Mutations in a nanobody designed against a DUF2255 family protein

The starting design was a 115-residue nanobody that sat with all three of its CDR loops against a DUF2255 family protein from Actinomycetes. All structures, and the direction of every change in binding, were computed and were not checked by experiment.

Target sequence: MPMAAWNEEELARIDAADEVTLESERLDGSLRVPVPMWAVSAGGRAYVRAINGRISPWFRGVQSRNQGRVTATGFGTDVAFHDAEPAEQALVDDAYRAKYGHHDHLGMVLTEQARQATLRLTPR

Starting design: EVQLVESGGGLVQAGESLRLSCAASGSLGTISFMGWYRQPPGKQREGVAAISIFGTEYYAESVKGRFAISKANAKNTVYLQMNSLRPEDTAVYYCKVDTEEDRYWGQGTQVTVSS

Numbering runs sequentially along each chain, without an antibody scheme. In the binder's CDR2, Ser52, Thr56 and Tyr58 hydrogen-bonded to target Glu19, while Phe54 lay against the target's Pro36 to Trp38. CDR1 met target Thr21, Pro36 and Asn52, and CDR3 reached target Val33, Val35 and the helical residues Pro57 and Trp58. Each trial began from the best design so far, called the working design.

Trial 1 changed phenylalanine 33 to tyrosine and phenylalanine 54 to glutamine. Phe33, in CDR1, had rested on target Thr21 and Pro36, and Phe54 on target Glu19, Pro36, Met37 and Trp38. The variant scored far below the starting design. It could not be placed reliably, perhaps because a polar amide is a poor substitute for a ring on a mostly hydrophobic patch, though either mutation could have been responsible.

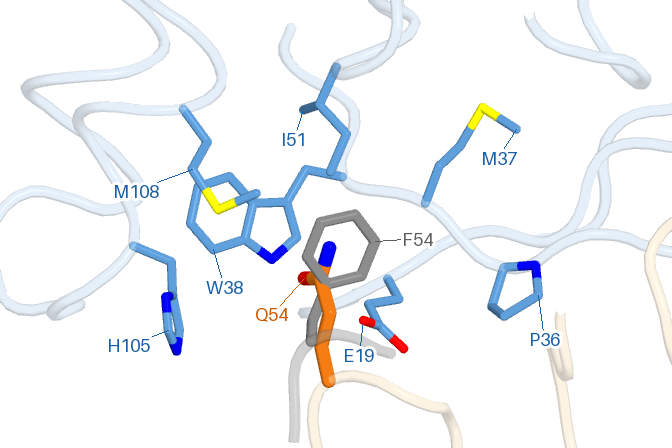
Phenylalanine 54 to glutamine, with the old side chain gray, the new one orange, and target residues including Met37 and Trp38 blue. Only one of the repeated predictions is pictured each time, with dashes for its possible hydrogen bonds; some don't hold up in repeat predictions, and the text doesn't count them.

Trial 2 combined phenylalanine 54 to leucine with threonine 99 to asparagine and glutamate 100 to arginine in CDR3. Thr99 had grazed target Val33, while Glu100 lay against target Val35, Pro57 and Trp58 and hydrogen-bonded to the Trp58 backbone. The set was predicted to be severely damaging. No dependable complex emerged, and both the lost ring and the reversed charge were plausible causes.

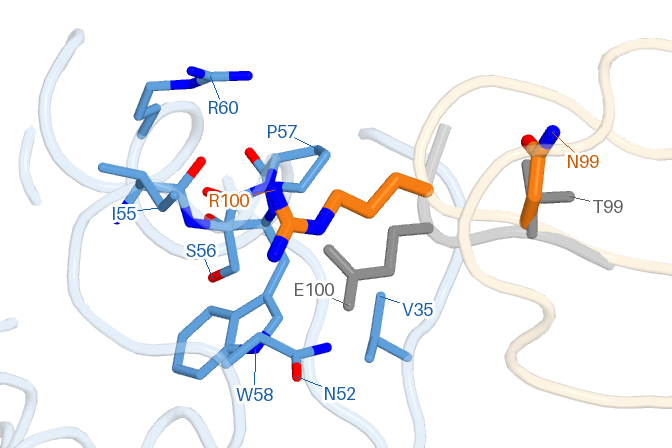
Glutamate 100 to arginine and threonine 99 to asparagine, overlaid on the earlier pose near target Pro57 and Trp58.

In trial 3, the mutation was threonine 30 to serine, at the CDR1 residue that hydrogen-bonded to target Asn52. It scored below the working design, and its placement was uncertain. Serine keeps the hydroxyl, so threonine's methyl group may have helped to orient it.

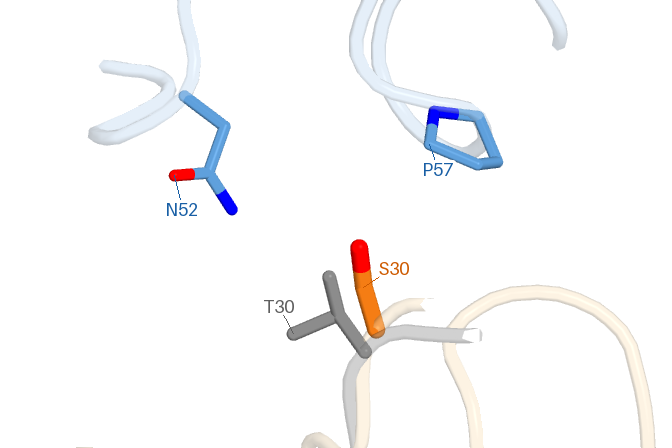
Threonine 30 to serine beside target Asn52 and Pro57.

Trial 4 changed only phenylalanine 54 to lysine, replacing the ring on target Met37 and Trp38. The predicted damage was large, and no convincing pose remained. Burying a charge among those hydrophobic residues would probably be costly.

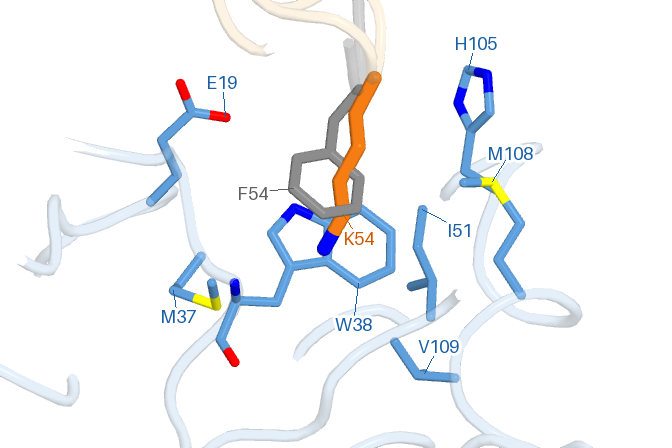
Phenylalanine 54 to lysine, overlaid on the earlier pose near target Met37, Trp38 and Ile51.

Trial 5 took serine 52 to arginine and threonine 56 to histidine. Both had hydrogen-bonded to target Glu19, with Ser52 also touching target Pro36 and Thr56 bonding to target Asp18. The pair scored far below the working design and gave no reliable pose. Although arginine can pair with a carboxylate, these larger side chains probably did not fit where the small hydroxyl-bearing ones had.

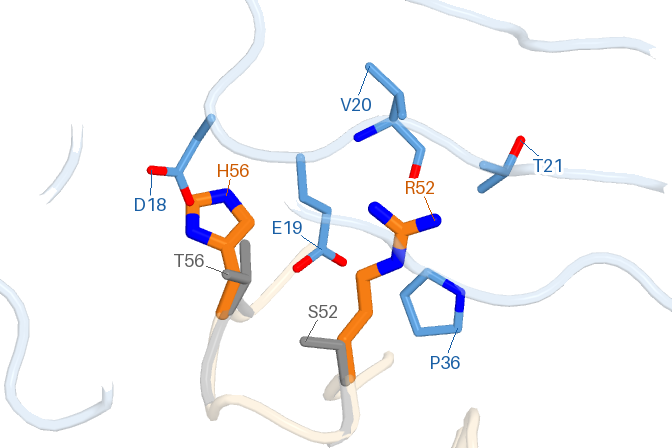
Serine 52 to arginine and threonine 56 to histidine, overlaid on the earlier pose near target Asp18 and Glu19.

Trial 6 changed glycine 55 to aspartate, at a CDR2 position with no consistent target contact. This was predicted to be advantageous and was carried forward. Asp55 hydrogen-bonded to target His105, so the gain likely came from adding a polar contact where there had been no side chain.

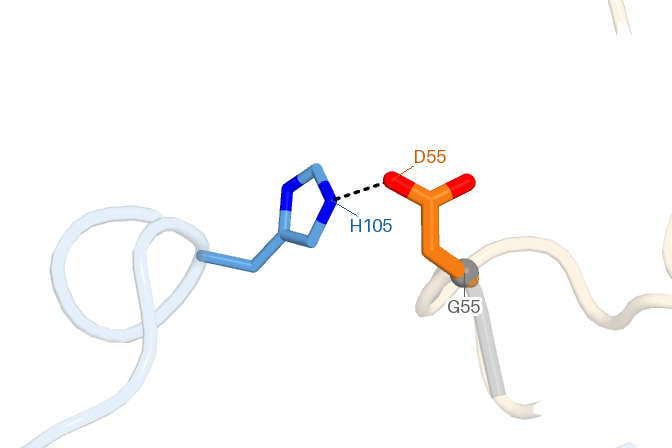
Glycine 55 to aspartate beside target His105.

In trial 7, threonine 56 to glycine and tyrosine 58 to leucine replaced two hydrogen-bond partners of target Glu19. The variant fell far below the working design and could not be positioned with confidence. The target carboxylate probably needed one or both hydroxyls to make up for the water it shed at the interface.

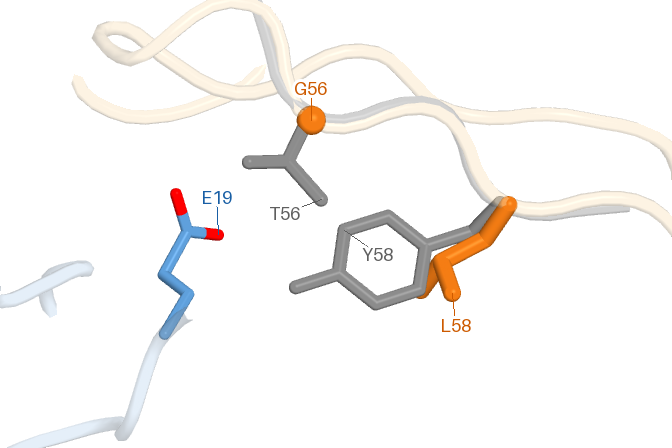
Threonine 56 to glycine and tyrosine 58 to leucine, overlaid on the earlier pose at target Glu19.

Trial 8 paired serine 52 to proline with glutamate 101 to arginine. Ser52 had contacted target Glu19 and Pro36, and Glu101, in CDR3, had leaned on target Pro57. Together they were predicted to be highly damaging, leaving the pose unresolved. Proline cannot donate serine's hydrogen bond and might distort CDR2, but the charge reversal may also have contributed.

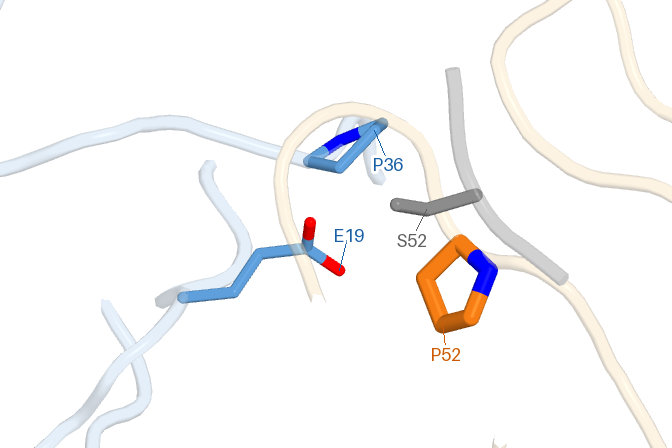
Serine 52 to proline, overlaid on the earlier pose near target Glu19 and Pro36.

Trial 9 changed leucine 28 to isoleucine, serine 32 to asparagine and threonine 56 to asparagine. In CDR1, Leu28 had no lasting contact and Ser32 rested on target Pro36, while Thr56 bonded to target Glu19. The result scored far below the working design, without a trustworthy pose. Altered hydrogen-bond geometry at Glu19 was one possible explanation.

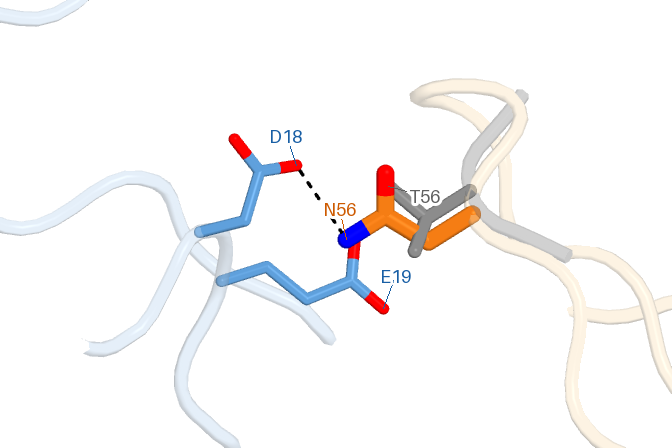
Threonine 56 to asparagine beside target Asp18 and Glu19.

Trial 10 tested phenylalanine 54 to isoleucine, where the ring now touched target Pro36, Met37, Trp38 and Ile51. The mutation was predicted to be very damaging, and the binder's placement became unclear. Hydrophobicity alone seemed insufficient, suggesting that the ring's reach and flat shape mattered.

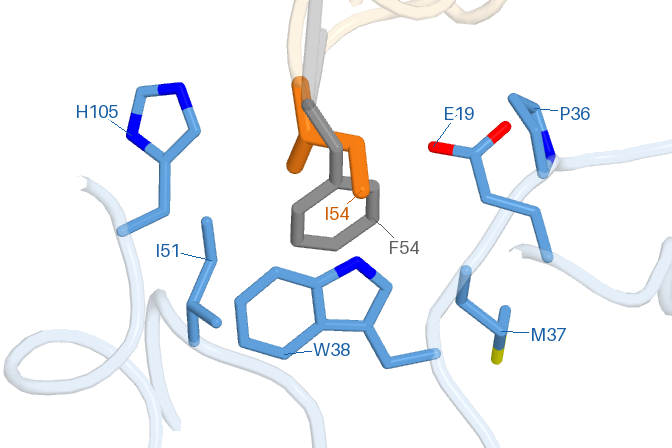
Phenylalanine 54 to isoleucine among target Pro36, Met37, Trp38 and Ile51.

Trial 11 brought phenylalanine 33 to lysine, aspartate 98 to threonine and aspartate 102 to leucine. Phe33 had rested on target Pro36. In CDR3, Asp98 had no regular contact and Asp102 only brushed target Val33. The variant scored above the working design and replaced it. Lys33 made no stable contact, Thr98 grazed target Val33 and Pro34, and Leu102 grazed Val33. Binder Phe54 and Glu100 lost their packing on target Pro36 and Val35, respectively. These contacts did not explain the gain.

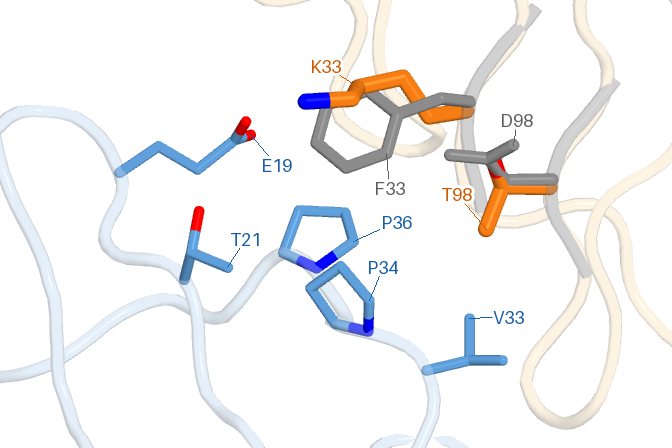
Phenylalanine 33 to lysine and aspartate 98 to threonine near target Glu19, Val33, Pro34 and Pro36.

Trial 12 changed tyrosine 58 to leucine and threonine 98 to serine. Tyr58 had bonded to target Glu19, and Thr98 had lightly touched target Val33 and Pro34. Heavy damage was predicted, with no reliable pose. The leucine was shared with trial 7, which pointed toward the lost tyrosine hydrogen bond, although that mutation was never tested alone.

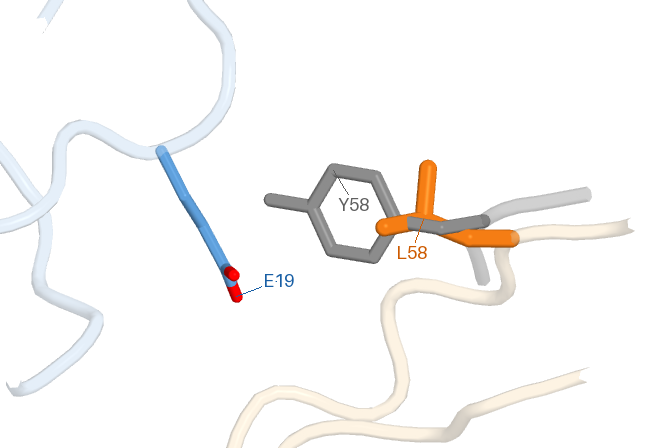
Tyrosine 58 to leucine beside target Glu19.

Trial 13 took isoleucine 53 to valine and leucine 102 to glutamate. Ile53, in CDR2, had skimmed target Ile51, His105 and Met108, and Leu102 had skimmed target Val33. The pair was predicted to be advantageous, and both were kept. Val53 packed against target Ile51, while Glu102 still only brushed Val33. Binder Phe54 gained target Met108, and Glu100 replaced Thr30 as the hydrogen-bond partner of target Asn52. The smaller valine may have let CDR2 settle closer, though its effect was not isolated.

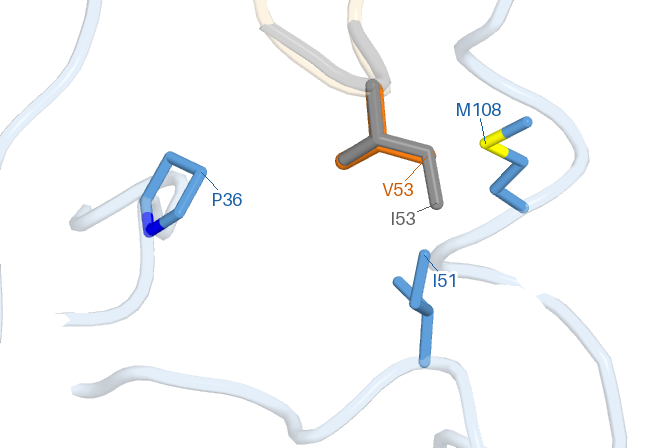
Isoleucine 53 to valine near target Pro36, Ile51 and Met108.

In trial 14, tyrosine 58 to lysine accompanied glutamate 101 to tyrosine. Tyr58 had bonded to target Glu19, and Glu101 had lain on target Pro57. This variant scored below the working design. Tyr101 kept the Pro57 contact, but Lys58 found no steady partner and binder Phe54 lost target Met108. A flexible positive side chain apparently did not replace the tyrosine's hydrogen bond.

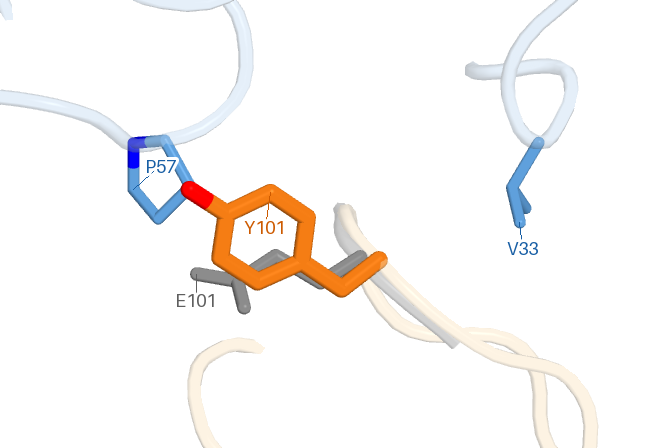
Glutamate 101 to tyrosine near target Val33 and Pro57.

Trial 15 changed serine 52 to phenylalanine and valine 53 to threonine. Ser52 had contacted target Glu19 and Pro36, and Val53 had met target Ile51. The combination was predicted to be strongly damaging and yielded no credible pose. As with arginine and proline at position 52, the missing hydroxyl was a likely factor, possibly compounded by crowding and by a polar group beside Ile51.

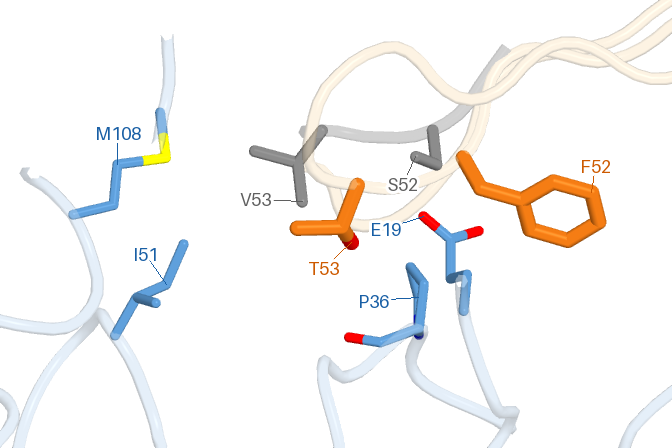
Serine 52 to phenylalanine and valine 53 to threonine, overlaid on the earlier pose near target Glu19, Pro36 and Ile51.

Trial 16 combined serine 32 to asparagine, threonine 98 to aspartate and glutamate 102 to aspartate. Ser32 had rested on target Pro36, Thr98 had grazed target Val33 and Pro34, and Glu102 had grazed Val33. The variant scored below the working design. Asn32 stayed on Pro36, but neither aspartate held a contact. Trial 11 had removed these same aspartates, hinting that one or both suited this nonpolar edge poorly.

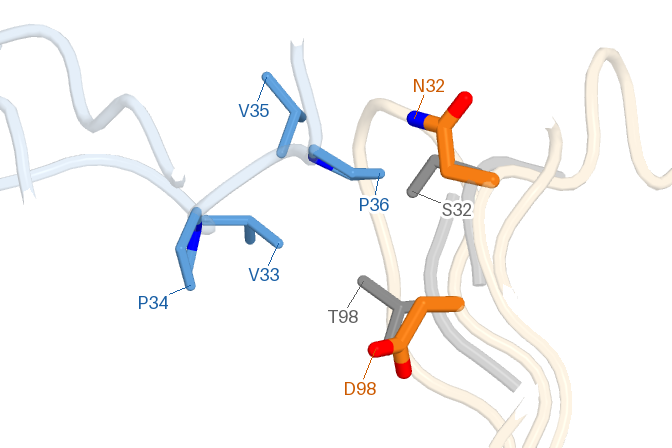
Serine 32 to asparagine and threonine 98 to aspartate near target Val33, Pro34 and Pro36.

The best design overall came from trial 13. It scored far above the start, with a confidently predicted interface, and differed from it by Lys33, Val53, Asp55, Thr98 and Glu102.

Final design: EVQLVESGGGLVQAGESLRLSCAASGSLGTISKMGWYRQPPGKQREGVAAISVFDTEYYAESVKGRFAISKANAKNTVYLQMNSLRPEDTAVYYCKVTTEEERYWGQGTQVTVSS

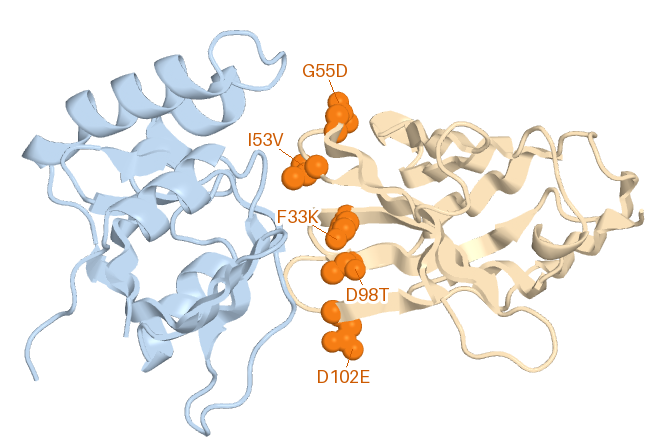
The final complex, with the target pale blue, the binder pale orange and side chains that differ from the start as orange spheres.

Against this target, the predictions favored a binder anchored by CDR2. They favored hydroxyls on binder Ser52, Thr56 and Tyr58 around target Glu19, and an aromatic Phe54 against target Met37, Trp38, Ile51 and Met108. Beside that ring, the best model had a small hydrophobic residue at binder position 53 and an aspartate at 55 to reach target His105. In CDR3, Glu100 bonded to target Asn52 and the Trp58 backbone, while binder Glu101 and Arg103 covered target Pro57 and Val33. The predictions argued against replacing the ring at binder position 54 and against exchanging the CDR2 hydroxyls for bulk or positive charge. More tentatively, since these came only with other mutations, they disfavored arginine at 100 or 101 and aspartates at 98 and 102.